Mutating a minibinder against a bacterial PIN family toxin

The target is a putative PIN family toxin from a bacterial toxin-antitoxin system, and the sequence may cover just one domain. Its site is a mostly helical surface with connecting loops, offering both nonpolar and charged side chains.

Target: MKVVLDSNIYIAAFSSRGLCSSLFELCLDSTTILISEHIISEVSKNLIKKIKLPADKTNDIIIYLREQCIVKGYKKLSEKVCRDADDDNILALACDNRADYIITGDKDLLVLKKFDLIPIIDPREFWIIIKSKEGNSKNTMN

Starting binder, 66 residues in three helices: QPMSLRLFMIYLFMKSEEDAKLWLKVYKRIRREYGKLYSVFDDDDDGDDEAEEDYRELKREYERLN

Co-folded model of the target and the binder:
Amino acid sequence: MKVVLDSNIYIAAFSSRGLCSSLFELCLDSTTILISEHIISEVSKNLIKKIKLPADKTNDIIIYLREQCIVKGYKKLSEKVCRDADDDNILALACDNRADYIITGDKDLLVLKKFDLIPIIDPREFWIIIKSKEGNSKNTMN
Amino acid sequence: QPMSLRLFMIYLFMKSEEDAKLWLKVYKRIRREYGKLYSVFDDDDDGDDEAEEDYRELKREYERLN
């Protein structure tokens, strides 16, 4: 299962016990996490600017993400879809690399419900889906 | 094998007292800036108490590994 996570989900994952932290741990074990240079740039920018994390710690986080996720390129969408061009980059990454889910808290993405048959869902909805799949495995349950 | 986020956090922030204090500041900022769309499983807003408890757990794990 291949998943695309919005940049904000990565940042929220470092809040310790929150939903996005637990979701990211499950994705590491149960999915292939697709990431782009654009998402990496957004994560880095927000960690420095909004979170005020020192550059050396930010760089260590980026190295970790590159090691645990699969860095992919993509073809840009042929037409504008979203108000924000950054959201179109999320759609393009997912579409060009045949992701199974797009996970985001962004209302502008969520309102689409799906793109190119790829479901666009919030972190809580995806947590329910992935926990259900993990918990239903007889080998996992035993 | 993927490195867990928790193990990574331990090695990034728990090697020194200064870095551990930084983690608490970073945690609080993330909760403030990003928390309202990614709320925990209940409505209770006691994240500062949970952060302090998580800090102690992470520190104990670091000490156990080293």

Every structure and outcome here is a computed prediction, and nothing has been measured. Each trial mutates the running best, and only the binder ever changes.

Trial 1 is F13R+R29M+R31L+F41I. Phe13 rests on target Leu53, Arg29 hydrogen-bonds to the backbone of target Ile51, Arg31 has no consistent partner, and Phe41 touches target Leu19. Owing to these mutations, the predicted complex weakens sharply. The binder cannot be placed reliably, so no single cause can be traced.

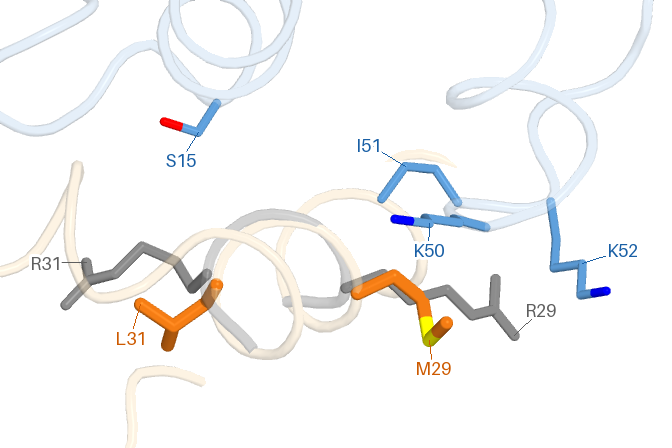
R29M and R31L near target Lys50, Ile51 and Lys52, with old side chains gray, new ones orange and target residues blue. In every panel, a dashed line is a polar contact in that particular model; the discussion ignores those that don't recur across predictions.

Trial 2 is F8L+F13Y+F41Y. Phe8, in the first helix, lies against target Phe14, Asp60, Ile61 and Tyr64, while Phe13 and Phe41 each meet a target leucine. Looking at this set, the predicted binding verdict is unfavorable. Tyr13 adds target Lys57 and Tyr41 shifts to target Gly18, but Leu8 retains only Tyr64. Leucine may be too small for the space the ring fills.

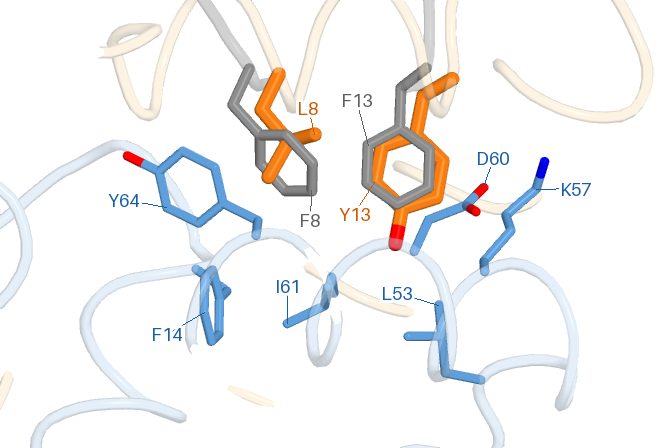
F8L and F13Y beside target Phe14, Leu53, Lys57, Ile61 and Tyr64.

Trial 3 is S4I+R29K+I30M. Loop residue Ser4 only grazes the target. In the second helix, Arg29 holds target Ile51 and Lys52, and Ile30 nestles among target Ile11, Ala12, Phe14, Ser15 and Ile51. Binding-wise, the variant is predicted to be impaired. Ile4 stays peripheral, Lys29 drops the hydrogen bond, and Met30 keeps only Phe14 and Ile51. Either loss could loosen this helix.

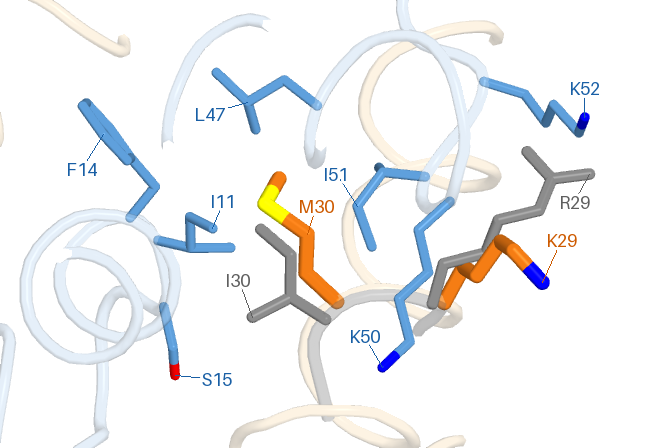
I30M and R29K with target Ile11, Phe14, Ser15, Ile51 and Lys52.

Trial 4 is R29W alone, replacing the arginine that bonds to target Ile51. Here's my read on the prediction: probably a loss in affinity. Trp29 leans on target Lys50 and Ile51 without that bond, and binder Glu33 and Tyr34 both lose Ile51. The bulky ring seems a poor trade for a polar link to the backbone.

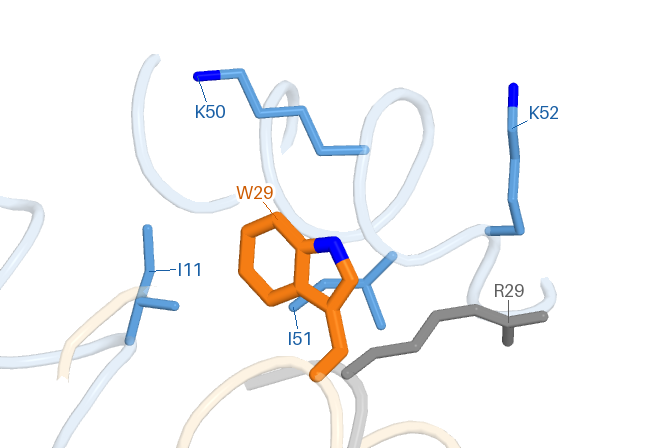
R29W next to target Lys50, Ile51 and Lys52.

Trial 5 is L5Q+L22E+Y27T+I30F. Leu5 sits among target Ala13, Phe14, Ser21, Phe24 and Glu25. Leu22 covers target Pro54 and Lys57, Tyr27 meets target Ser15, and Ile30 fills the patch by target Ile11. For this mutant, predicted target binding is diminished. Gln5 hydrogen-bonds to Ala13 and Ser21, Glu22 loses Lys57, Thr27 hardly reaches the target, and Phe30 swaps Phe14 for Ser16. The new bonds may not repay burying an amide beside aromatic rings, though any of these mutations could contribute.

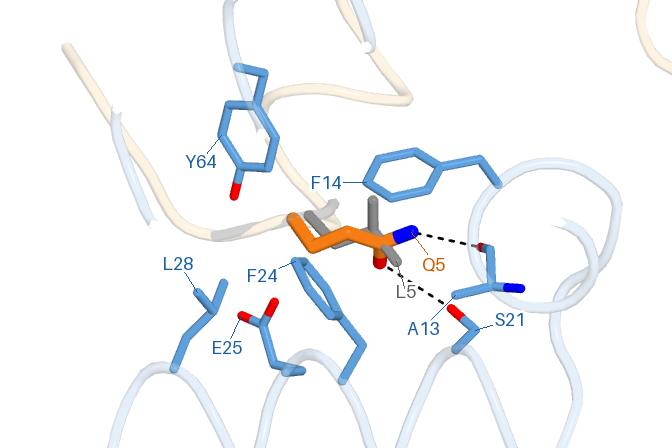
L5Q among target Ala13, Phe14, Ser21, Phe24 and Glu25.

Trial 6 is Y27F+K36Y+D49E. Tyr27 touches target Ser15, while Lys36 and Asp49 have no lasting partners. Relative to the running best, this set is likely neutral for predicted binding, and it is not kept. Phe27 still meets Ser15, suggesting the hydroxyl is dispensable, and Glu49 stays free. Tyr36 hydrogen-bonds to target Asn8 and touches Gly105, yet the added contacts bring no net gain.

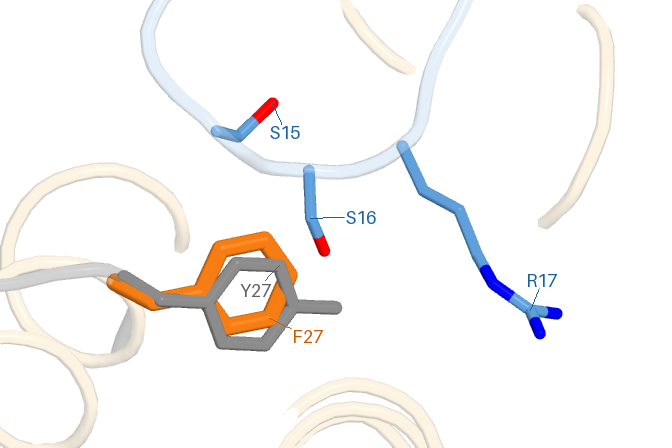
Y27F near target Ser15, Ser16 and Arg17.

Trial 7 is L22N, at the leucine covering target Pro54 and Lys57. Owing to L22N, the modelled complex weakens. Asn22 holds neither partner. A proline ring and a lysine's carbon chain both offer greasy surface, which a short polar side chain probably cannot cover.

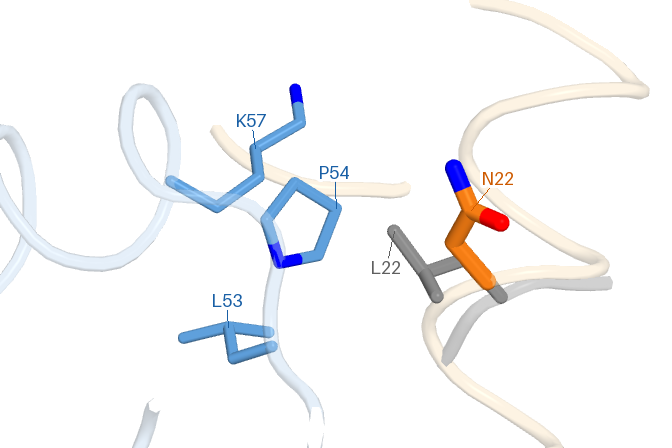
L22N facing target Leu53, Pro54 and Lys57.

Trial 8 is Y38F+S39G+D54A. Tyr38 brushes target Ala12 and Leu19, Ser39 brushes that same leucine, and Asp54 in the third helix forms a salt bridge with target Arg17. Looking at these mutations, the predicted verdict is favorable, and this becomes the running best. Phe38 settles on target Ala12 and Ser15 and makes a backbone-to-backbone hydrogen bond with Leu19. Gly39 skims target Arg124, and Ala54 still touches Arg17. Losing the hydroxyl may let the ring seat better, perhaps helped by a flexible glycine, but the credit belongs to the set.

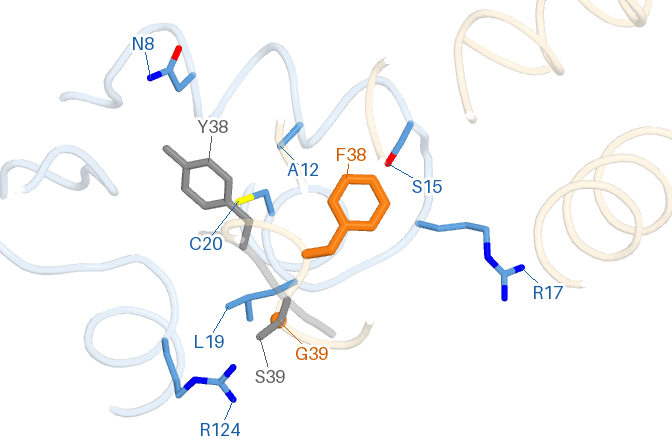
Y38F and S39G with target Ala12, Ser15, Leu19 and Arg124.

Trial 9 is F8G+E33Y+E50L+A54E. Phe8 now contacts target Ile61 and Tyr64, Glu33 touches target Ile51, and Glu50 pairs with target Arg17, which Ala54 also touches. Binding-wise, the variant is predicted to be severely impaired. Gly8 contacts nothing, and Tyr33 and Leu50 make only glancing contact. Glu54 hydrogen-bonds to target Ser16, but the Arg17 salt bridges from binder positions 50 and 57 vanish. Removing a ring, adding glycine to a helix and losing charge pairs could all hurt.

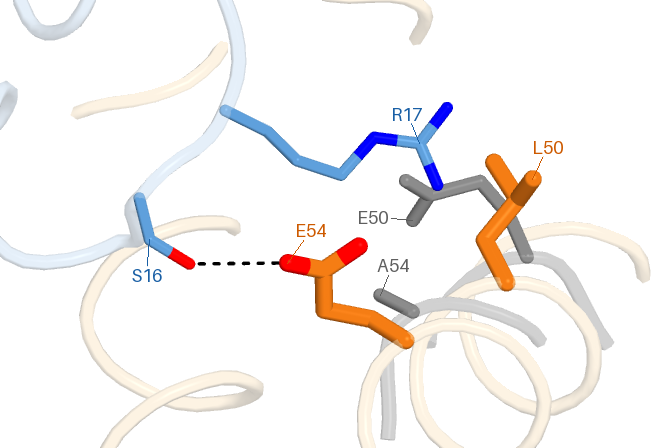
A54E and E50L beside target Ser16 and Arg17.

Trial 10 is L5D+F8Y+F38Y. Leu5 occupies the pocket by target Phe14, Phe24 and Glu25, Phe8 meets target Ile61 and Tyr64, and Phe38 sits on target Ala12 and Ser15. Here's my read: probably a large loss in predicted affinity. Asp5 puts a negative charge near Glu25, and Tyr8 bonds to the backbone of target Asp60. Tyr38 moves to target Asn8 and Gly105, giving up the Leu19 bond. I suspect the charge in a nonpolar pocket and the displaced ring, though neither is tested alone.

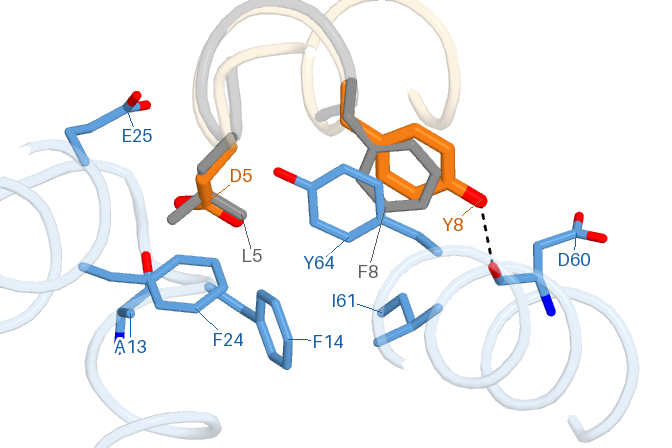
L5D and F8Y with target Phe14, Phe24, Glu25, Asp60 and Tyr64.

Trial 11 is L12Y. Leu12, in the first helix, lies against target Lys57, Asp60 and Ile61. For mutant L12Y, computed target binding is diminished. Tyr12 hydrogen-bonds to Asp60 and the Lys57 backbone but loses Ile61. A snug aliphatic fit appears to be worth more here than extra polar bonding.

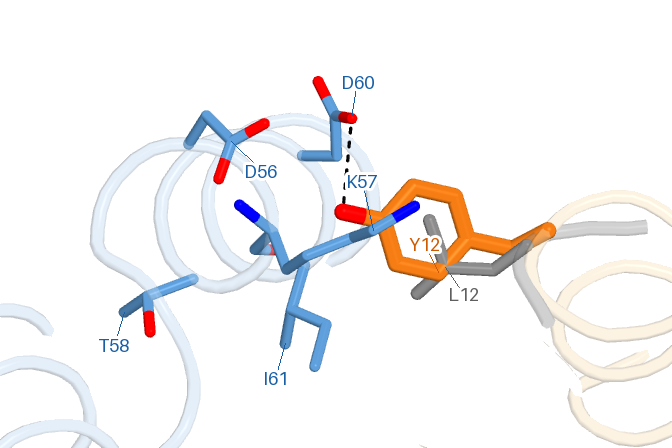
L12Y against target Lys57, Asp60 and Ile61.

Trial 12 is R6S. Arg6 hydrogen-bonds to target Glu25 through its own backbone. R6S is predicted to be detrimental relative to the running best. Ser6 keeps that bond, so its own contacts don't explain the drop. Elsewhere, binder Pro2, Leu5 and Glu50 each lose a partner. Arginine may stabilize the helix better or attract Glu25 from a distance.

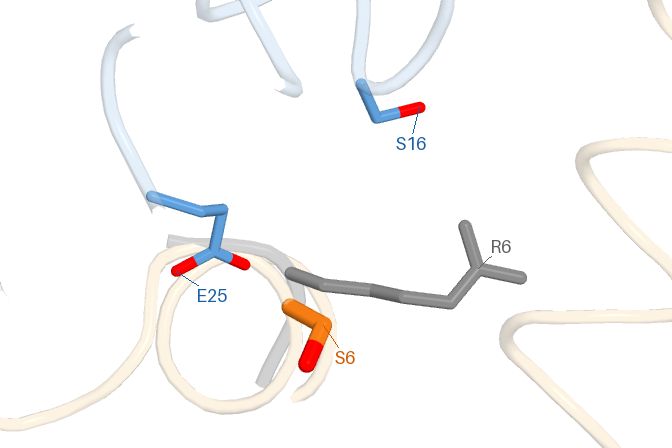
R6S near target Ser16 and Glu25.

Trial 13 is M3V+W23S+Y34Q. Met3 lies on target Tyr64, with backbone bonds to Tyr64 and Gln68. Trp23 skims target Ser15 and Ser16, and Tyr34 covers target Asn8, Ile11 and Ile51. Owing to this set, the predicted complex weakens drastically. No dependable binding arrangement emerges. Shrinking three large side chains could damage the interface, the binder's fold or both.

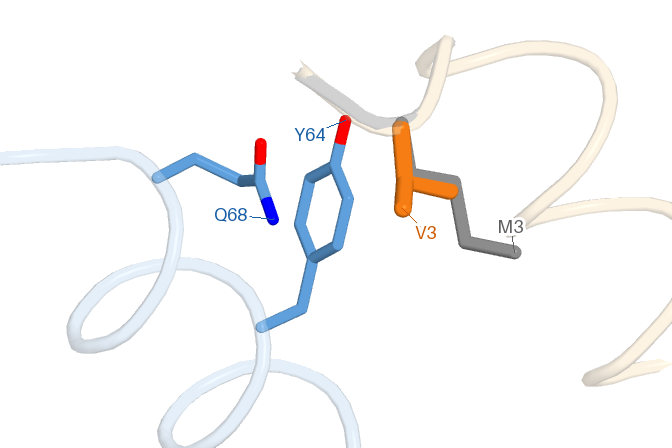
M3V beside target Tyr64 and Gln68.

Trial 14 is W23F, at the second-helix tryptophan skimming target Ser15 and Ser16. Looking at W23F, the predicted verdict is favorable, and it is carried forward. Phe23 touches the target just as lightly, so the benefit is probably indirect. Binder Phe8, Met9 and Glu53 pick up target Phe14, Ser16 and Arg17 respectively, while some other contacts fade. A smaller ring may let the helices settle differently.

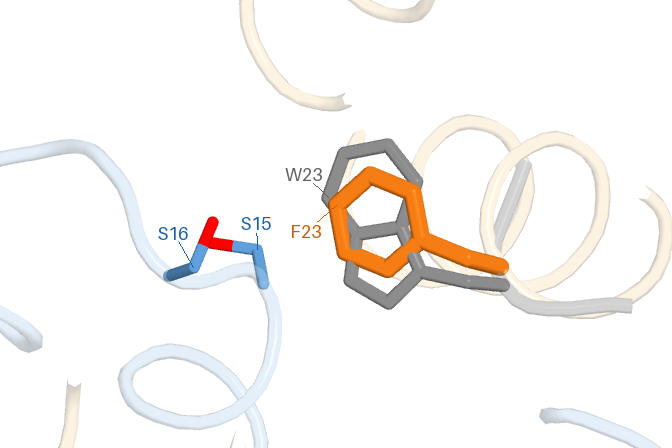
W23F near target Ser15 and Ser16.

Trial 15 is P2N+M9L+K36Y+G47I. Pro2 grazes target Gln68, Met9 touches target Phe14 and Ser16, Lys36 sits near the like-charged target Lys107, and Gly47 has no partner. Binding-wise, the variant is predicted to be improved, and it becomes the running best. Asn2 stays marginal, Leu9 keeps both partners, and Ile47 stays off the target. Tyr36 reaches target Asn8 and Gly105 and removes the charge clash. That may help, but K36Y was also in the neutral trial 6, so I can't single it out.

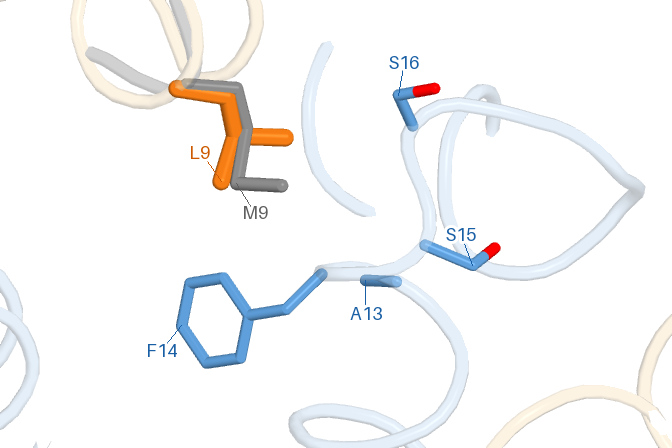
M9L with target Ala13, Phe14, Ser15 and Ser16.

Trial 16 is R29N+V40D+R60E. Arg29 holds target Ile51 and Lys52, Val40 grazes target Arg124, and Arg60 has no partner. Here's my read: probably no real difference in predicted affinity, so the running best stays. Asp40 and Glu60 lie clear of the target. Asn29 loses Lys52 but keeps the Ile51 backbone bond that lysine and tryptophan lacked, suggesting the bond matters more than the charge.

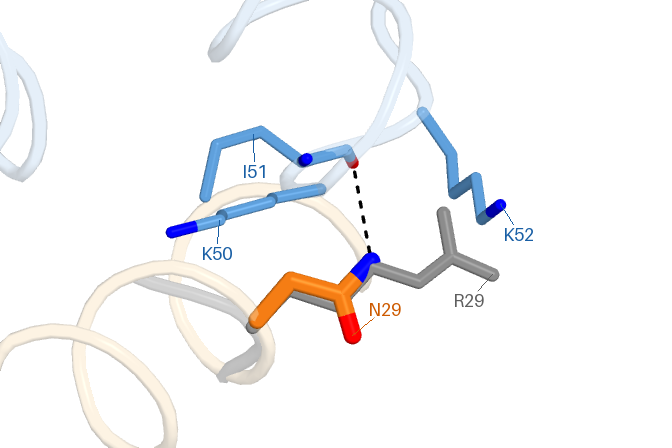
R29N beside target Lys50, Ile51 and Lys52.

Trial 17 is N2L+S4K+F23Q+Y34V. Asn2, Ser4 and Phe23 touch the target only lightly, while Tyr34 covers target Asn8, Ile11 and Ile51. For this mutant, modelled target binding is diminished. Leu2 gains target Gln68 and Lys4 pairs with target Asp29. However, Gln23 loses contact, Val34 trades Ile51 for Ala12, and binder Phe38 loses its bond to target Leu19. Removing two rings from the second helix may outweigh the gains at the terminus.

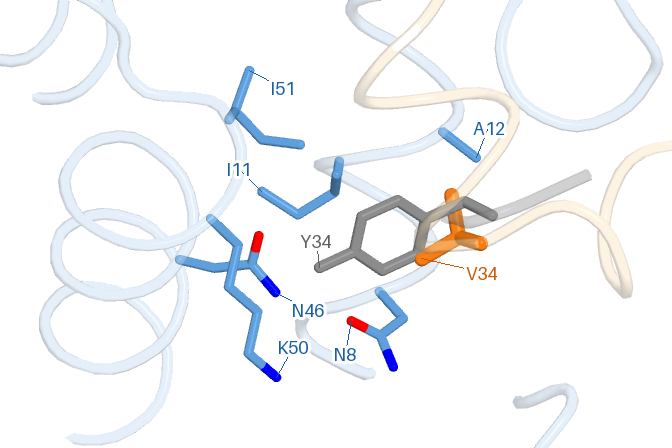
Y34V among target Asn8, Ile11, Ala12 and Ile51.

Trial 18 is R29N+D49E+E53I. Arg29 bonds to target Ile51, Asp49 has no partner, and Glu53 forms a salt bridge with target Arg17. Relative to the running best, this set is likely neutral for predicted binding, and it is not kept. Asn29 again preserves the bond, Glu49 stays free, and Ile53 merely brushes Arg17. This salt bridge appears expendable.

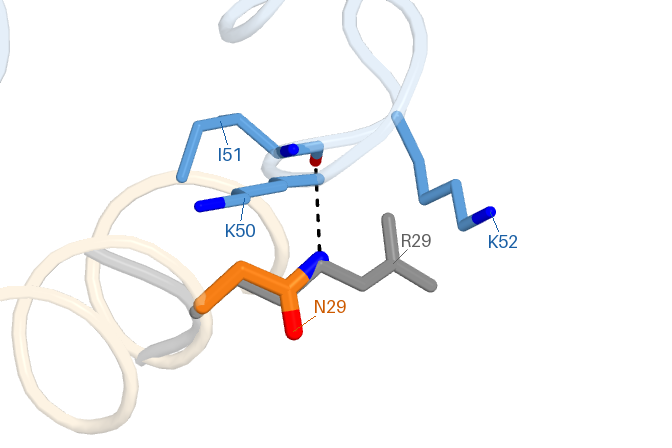
R29N with target Lys50, Ile51 and Lys52.

The overall best is the trial 15 design, carrying P2N+M9L+W23F+K36Y+Y38F+S39G+G47I+D54A. It is predicted to bind far better than the start, with a confidently modelled interface.

Final binder: QNMSLRLFLIYLFMKSEEDAKLFLKVYKRIRREYGYLFGVFDDDDDIDDEAEEAYRELKREYERLN

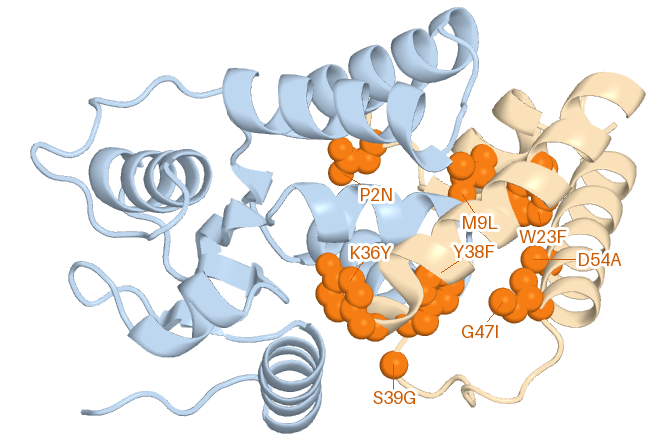
The whole final complex, with the target pale blue, the binder pale orange and side chains that differ from the start as orange spheres.

So what does this target want? On the binder's first helix, the predictions favor nonpolar side chains: Leu5 by target Phe14 and Phe24, Phe8 on target Ile61 and Tyr64, and Leu12 on target Lys57 and Ile61. They also prefer arginine to serine at position 6. On the second helix they favor Leu22 over target Pro54, phenylalanine over tryptophan at 23, and arginine or asparagine at 29 to bond with the backbone of target Ile51. Ile30 and Tyr34 cover target Ile11 and Ile51, and Phe38 sits beside target Ser15 and Leu19. The third helix meets target Arg17, though the salt bridges from positions 53 and 54 each appear dispensable.

The predictions argue against tyrosine at 12, a short polar residue at 22 and tryptophan at 29, each tested alone. Combined mutations also caution against polar or acidic residues at 5, smaller residues at 8 and losing the rings at 23 and 34. Extra hydrogen bonds do not appear to make up for lost nonpolar packing.